Engineer: The target is a bacterial HPt domain-containing protein, and the site is a helical surface where leucines and a methionine lie among charged and polar side chains. How can a nanobody cover the greasy parts without burying a charge that has no partner?

The target sequence: MSDTPLLSVEETLERMSGDRDLLSSLFQLYMDDAPKKLRNLDEYADQGDFYQIERIAHSLKGASATVGATRLCQLAAELEKAAKAGSQEQMALLRSELGLTCDQTLESMREFCAGS

The starting nanobody, numbered sequentially along the chain: QVQLVESGGGSVQAGGSLRLSCAASGSVDSIYDMGWFRQAPGKEREGVAALLTGLGFPYYANSVKGRFTVSLDNAKNTVYLQMNSLKPEDTALYYCAASTDDRVIKLSLSKFQYWGQGTQVTVSA

Predicted structure:
Amino acid sequence: MSDTPLLSVEETLERMSGDRDLLSSLFQLYMDDAPKKLRNLDEYADQGDFYQIERIAHSLKGASATVGATRLCQLAAELEKAAKAGSQEQMALLRSELGLTCDQTLESMREFCAGS
Amino acid sequence: QVQLVESGGGSVQAGGSLRLSCAASGSVDSIYDMGWFRQAPGKEREGVAALLTGLGFPYYANSVKGRFTVSLDNAKNTVYLQMNSLKPEDTALYYCAASTDDRVIKLSLSKFQYWGQGTQVTVSA
Repeated sequence: MSDTPLLSVEETLERMSGDRDLLSSLFQLYMDDAPKKLRNLDEYADQGDFYQIERIAHSLKGASATVGATRLCQLAAELEKAAKAGSQEQMALLRSELGLTCDQTLESMREFCAGS
Repeated sequence: QVQLVESGGGSVQAGGSLRLSCAASGSVDSIYDMGWFRQAPGKEREGVAALLTGLGFPYYANSVKGRFTVSLDNAKNTVYLQMNSLKPEDTALYYCAASTDDRVIKLSLSKFQYWGQGTQVTVSA
């Protein structure tokens, strides 16, 4: 069970000195980037390439932290740990959860970018 | 602990180009930003360019915008600084820097915790 929010917008804006335009720009970059990372992750999982899963999970963790996508950041950290440990069953569960959570997170980002 | 090793410095005439590299090792999982600072003789160390490692989002000092490009090779944990249209005032010791602080997107000394030894760039008129 996770109490972690999808997005921590207020905290993230504070880190950007209230610069809403910058945050919107970073959300737009994230919305383009995160699906690519998830597609690459699926490809590496099909190949059994734990090292590349670890690398993608690390990258997604950093991108998510930057934009305040706090739930995805947590899931990516768990995936990175599971990849280091070679825990295939845990990796499969986390990949499924990442996909669903990503869809929800991107929708929230679209709403933010559409508002004024 | 993060270790940073720079390379690629040298001497070039004004208008020329150089490419700096910085390889990170150690606890690289904790890094949110990587980038470049420089220090000319008798001056304070100043920010040049950096990027958010997760998104590849670059940010620059005004004095180098349009001339310098920072980029990242995630697979090698290596950040690059492509310096074009170099000027004598770009002459400095260039330091690679890394930050574990996710609080501020800013080219400030206080944000960055890890530093390389520096690589000299000399631009002659």

Analyst: At the outset, the binder's CDR2 lies on the hydrophobic patch, CDR1 meets target His58, and CDR3 reaches target Arg15 and Met16. All structures and outcomes here are computed, with each mutation's effect inferred from a prediction and never measured.

Engineer: What does Leu55Trp do in CDR2?

Analyst: It is predicted to impair binding. Leu55 rests against target Leu26, Tyr30, Asp33, Ala63 and Thr66, whereas the mutant cannot be placed reliably. The indole is probably too bulky for that hollow.

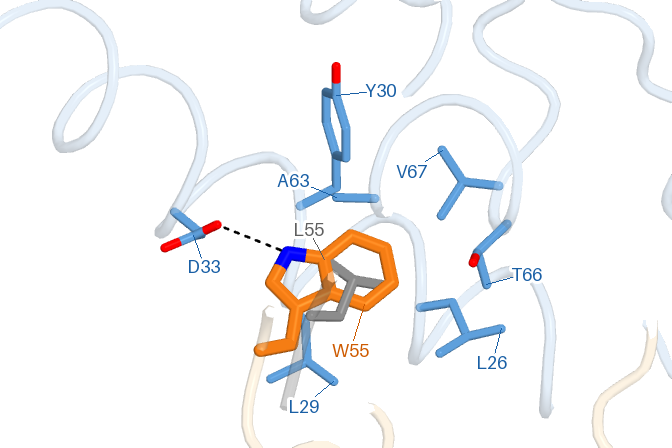
Leu55Trp near target Leu26, Tyr30 and Thr66, with the old side chain gray, the new one orange and target residues blue. The close-ups each come from a single predicted structure, whose polar contacts are dashed; a bond that most other predictions lack is treated as absent in the text.

Engineer: And Asp102Tyr, in CDR3?

Analyst: Predicted affinity is about the same. A backbone hydrogen bond to target Arg15 gives way to packing on Ala65. Binder Arg103 picks up a backbone bond to Arg15 and Tyr32 meets target Lys61, but binder Asp29 nears the like-charged Glu54. These shifts may cancel.

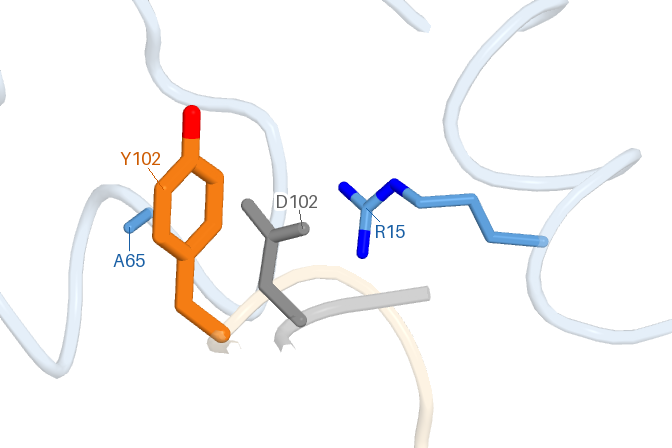
Asp102Tyr with target Arg15 and Ala65.

Engineer: How does Phe57Ile fare in CDR2?

Analyst: It is expected to be a weaker binder. The phenyl ring lies across target Leu22, Leu26 and Leu29, and with isoleucine the pose becomes uncertain. A shorter, branched side chain may not span all three.

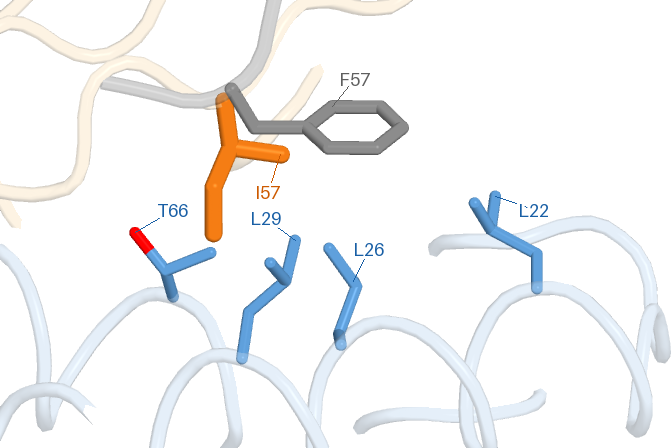
Phe57Ile beside target Leu22, Leu26 and Leu29.

Engineer: What about Gly54Ala, in the same loop?

Analyst: The predicted effect is neutral. Glycine only grazes the target, while alanine settles against its Gly62 and Ala63. There seems to be room for a methyl group, but little reward.

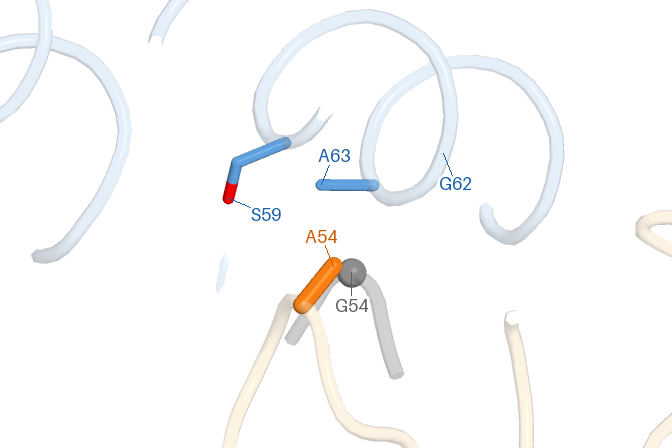
Gly54Ala with target Ser59, Gly62 and Ala63.

Engineer: What happens with Asp102Phe?

Analyst: Predicted binding hardly changes. Like tyrosine, phenylalanine trades the backbone bond to target Arg15 for contact with Ala65, and binder Arg103 now leans on Arg15. The acidic side chain appears dispensable here.

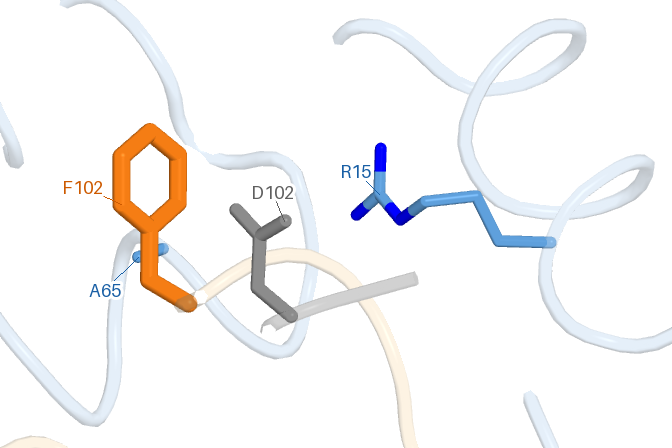
Asp102Phe with target Arg15 and Ala65.

Engineer: And Leu55Arg?

Analyst: Predicted affinity falls. Leucine's packing is replaced by no dependable arrangement. Although target Asp33 could offer a salt bridge, the surroundings are largely nonpolar and probably suit a long, charged side chain poorly.

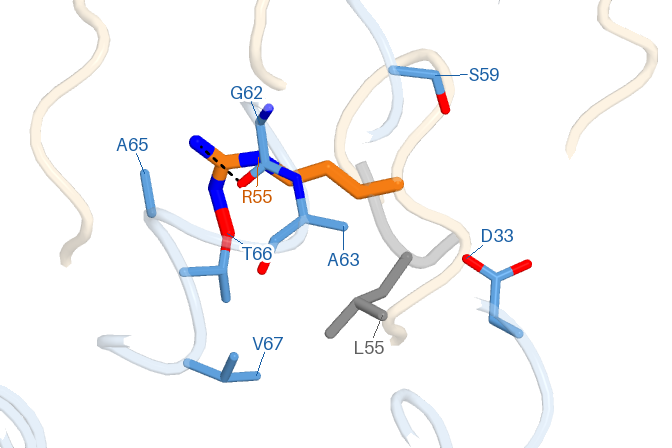
Leu55Arg near target Asp33, Ala63 and Thr66.

Engineer: What comes of Val104Leu in CDR3?

Analyst: On this baseline, predicted affinity holds steady. Both residues just brush target Arg15, so the extra carbon finds nothing new to cover.

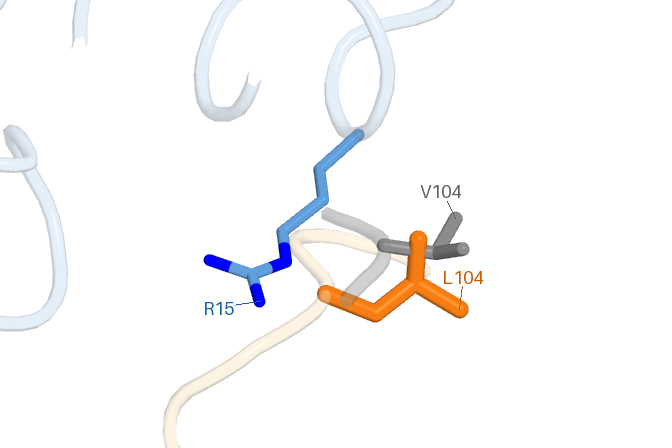
Val104Leu with target Arg15.

Engineer: How about Tyr32Glu in CDR1?

Analyst: The mutant is predicted to bind more weakly. Tyr32 only skims target Ala65, yet glutamate leaves the complex without a trustworthy pose. So light a contact does not explain the loss, though the ring might support the binder's own loops.

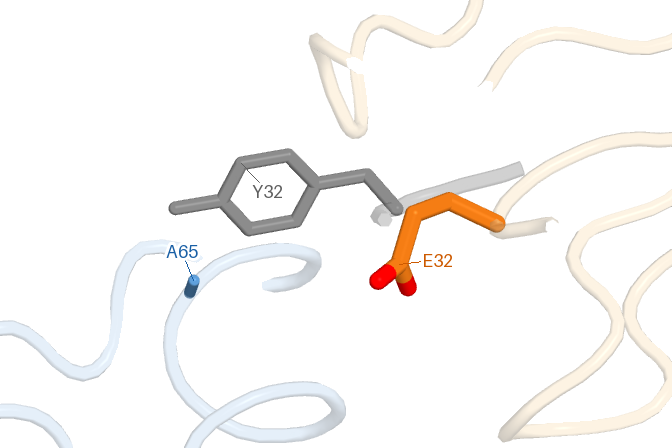
Tyr32Glu with target Ala65.

Engineer: What does Phe57Val do?

Analyst: Its predicted effect is negative. The ring's contacts with the three target leucines go, and no clear docking emerges. As with isoleucine, hydrophobicity without enough reach seems insufficient.

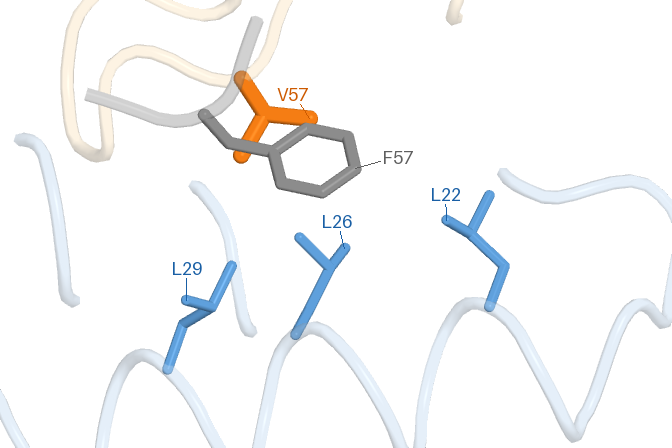
Phe57Val beside target Leu22, Leu26 and Leu29.

Engineer: And Asp29His, in CDR1?

Analyst: It is predicted to bind about as well as the baseline. Aspartate touches and hydrogen-bonds to target His58, but sits near the like-charged Glu80. Histidine sheds that repulsion, rests on Arg55 and makes a backbone bond to His58, apparently an even trade.

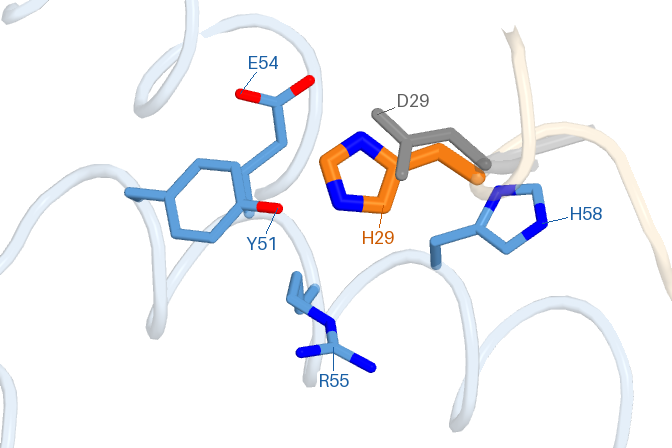
Asp29His, the old binder overlaid on the new pose, with target Glu54, Arg55 and His58.

Engineer: What about Leu52Tyr in CDR2?

Analyst: This is expected to be a weaker binder. Leucine sits against target Thr66, while the tyrosine mutant has no reliable placement. The longer ring may crowd that part of the helix.

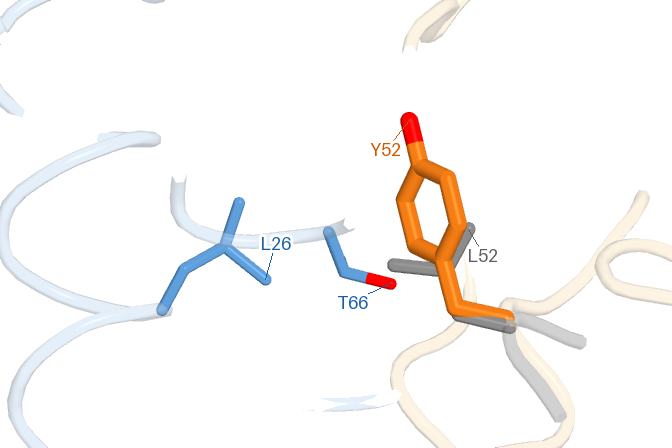
Leu52Tyr near target Leu26 and Thr66.

Engineer: How does Val104Glu fare?

Analyst: Predicted affinity stays level. Glutamate could in principle pair with target Arg15, but like valine it makes only glancing contact.

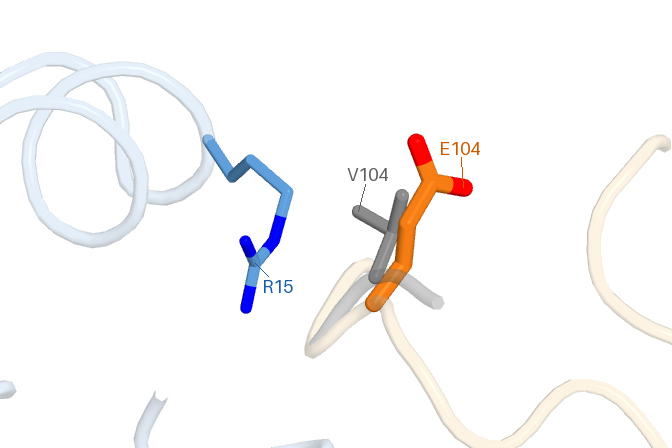
Val104Glu, the old binder overlaid on the new pose, with target Arg15.

Engineer: And Asp29Tyr?

Analyst: The predicted effect is negligible. In place of aspartate's contacts, tyrosine lies against target Arg55 and His58, hydrogen-bonding to the first and making a backbone bond with the second. Binder Asp102 also meets target Ala65. A richer set of contacts need not mean tighter predicted binding.

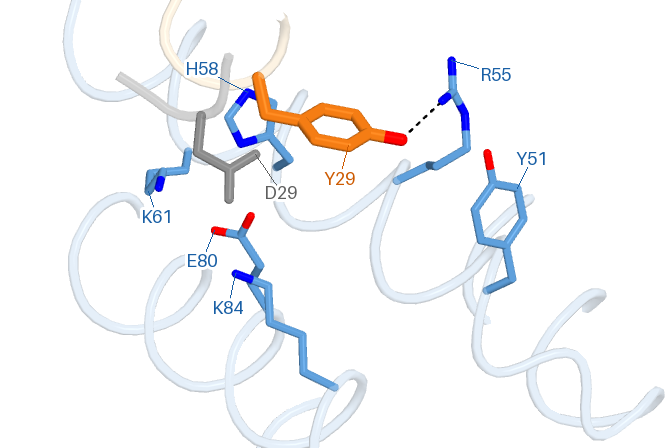
Asp29Tyr with target Arg55, His58 and Glu80.

Engineer: What happens with Asp29Leu?

Analyst: It is predicted to bind more tightly, and becomes the baseline. Leucine packs against target Glu54 and His58, with a backbone bond to His58 and no charge to repel Glu80, although binder Leu52 loses touch with target Thr66. Histidine and tyrosine also removed the charge, so leucine's compact, nonpolar shape probably matters too.

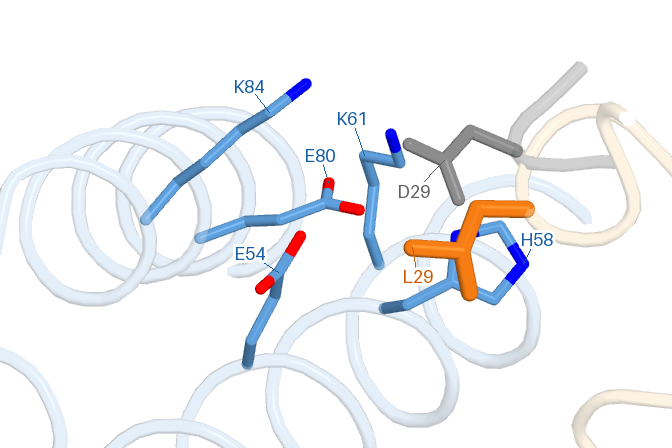
Asp29Leu with target Glu54, His58 and Glu80.

Engineer: With that leucine in place, what does Tyr32Lys do?

Analyst: Predicted affinity falls sharply. The ring rests on target Gly62 in this baseline, and lysine yields no credible pose. Since both charges fare poorly here, the ring itself may be what counts.

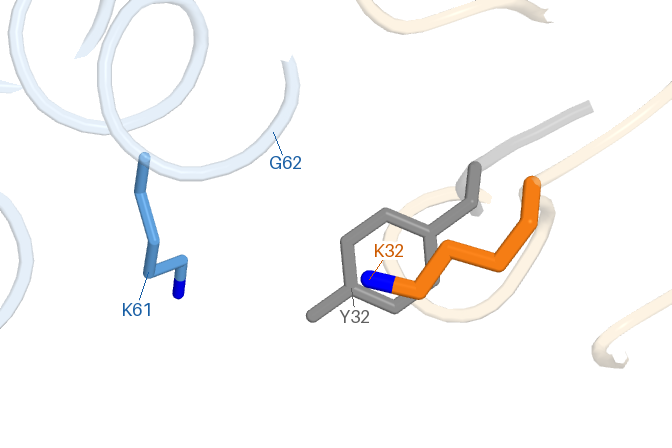
Tyr32Lys with target Lys61 and Gly62.

Engineer: And Val104Leu on this baseline?

Analyst: It is predicted to improve binding greatly, and is carried forward. Residue 104 still only brushes target Arg15, so its own contacts do not explain this. Elsewhere, binder Tyr32 gains a hydrogen bond to target His58, and Leu55 gains packing on Thr66. The same mutation was neutral alongside Asp29, which suggests an indirect effect that depends on residue 29.

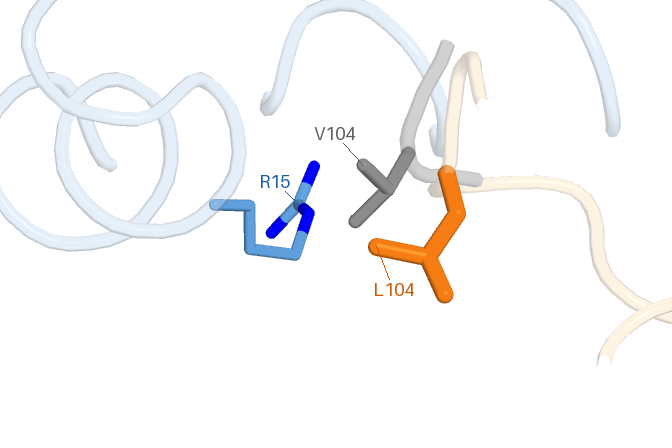
Val104Leu with target Arg15.

Engineer: What about Phe57Trp?

Analyst: The mutant is expected to be a much weaker binder. Phenylalanine's fit on the three target leucines gives way to an unresolved pose. With smaller residues also disfavored, the patch seems to select for size and shape.

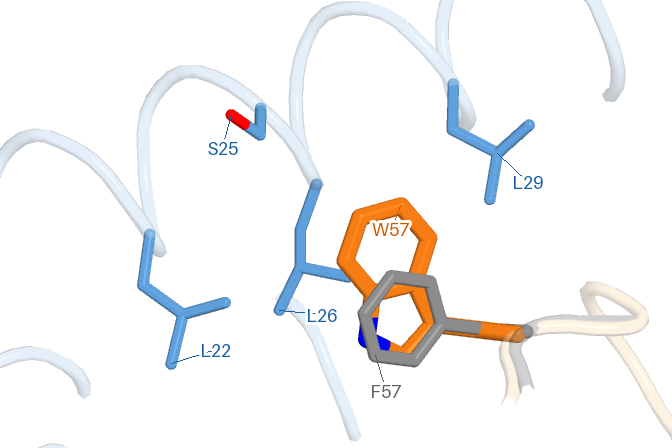
Phe57Trp beside target Leu22, Leu26 and Leu29.

Engineer: And Leu29Tyr in the binder?

Analyst: The predicted effect is strongly negative. Leucine lies against target Glu54, Arg55 and His58, while tyrosine retains only His58. Hydrogen bonds involving the backbone also vanish, from binder Ile31 to His58, Gly54 to Ser59 and Asp102 to Thr66. Tyrosine was tolerated in the starting design, but its bulk may unseat this closer fit.

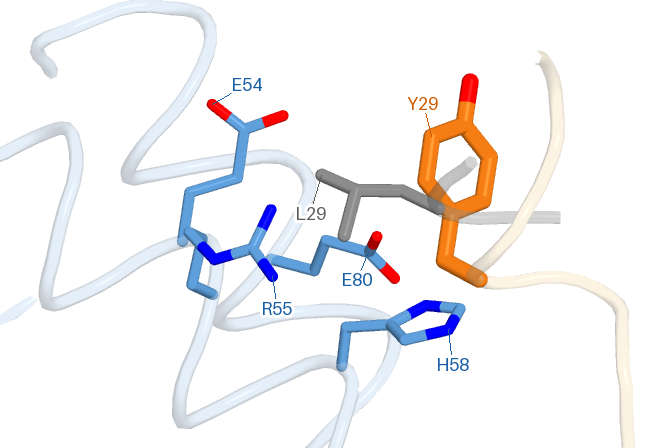
Leu29Tyr with target Glu54, Arg55 and His58.

Engineer: Which design comes out best?

Analyst: The one carrying Asp29Leu and Val104Leu. It has a confidently modelled interface and is predicted to bind far more tightly than the start.

Its sequence: QVQLVESGGGSVQAGGSLRLSCAASGSVLSIYDMGWFRQAPGKEREGVAALLTGLGFPYYANSVKGRFTVSLDNAKNTVYLQMNSLKPEDTALYYCAASTDDRLIKLSLSKFQYWGQGTQVTVSA

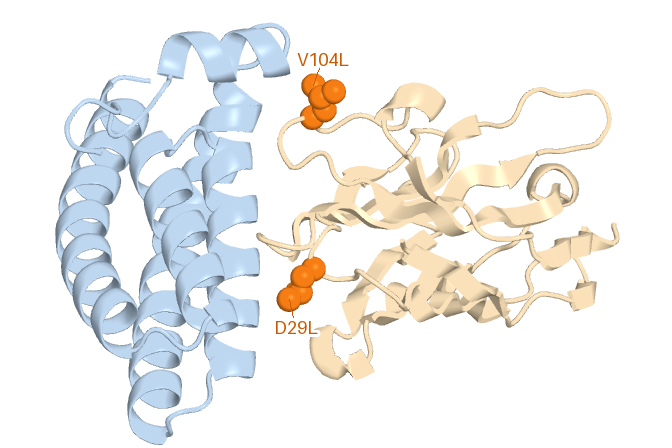
The whole final complex, target pale blue and binder pale orange, with the Asp29Leu and Val104Leu side chains as orange spheres.

Engineer: So what does this target want from a binder?

Analyst: The predictions favor closely sized hydrophobic residues in CDR2: Phe57 across target Leu22, Leu26 and Leu29, and Leu55 among target Leu29, Tyr30, Ala63 and Thr66. In CDR1 they favor leucine at 29, against target Glu54, Arg55 and His58, and tyrosine at 32, which hydrogen-bonds to His58 and Lys61. Backbone bonds from binder Ile31, Gly54 and Asp102 complete the fit, and leucine at 104 helps once leucine occupies 29.

They disfavor charge at binder positions 32 and 55, large rings at 52 and 55, smaller or larger substitutes for Phe57, and tyrosine at 29 in the final design.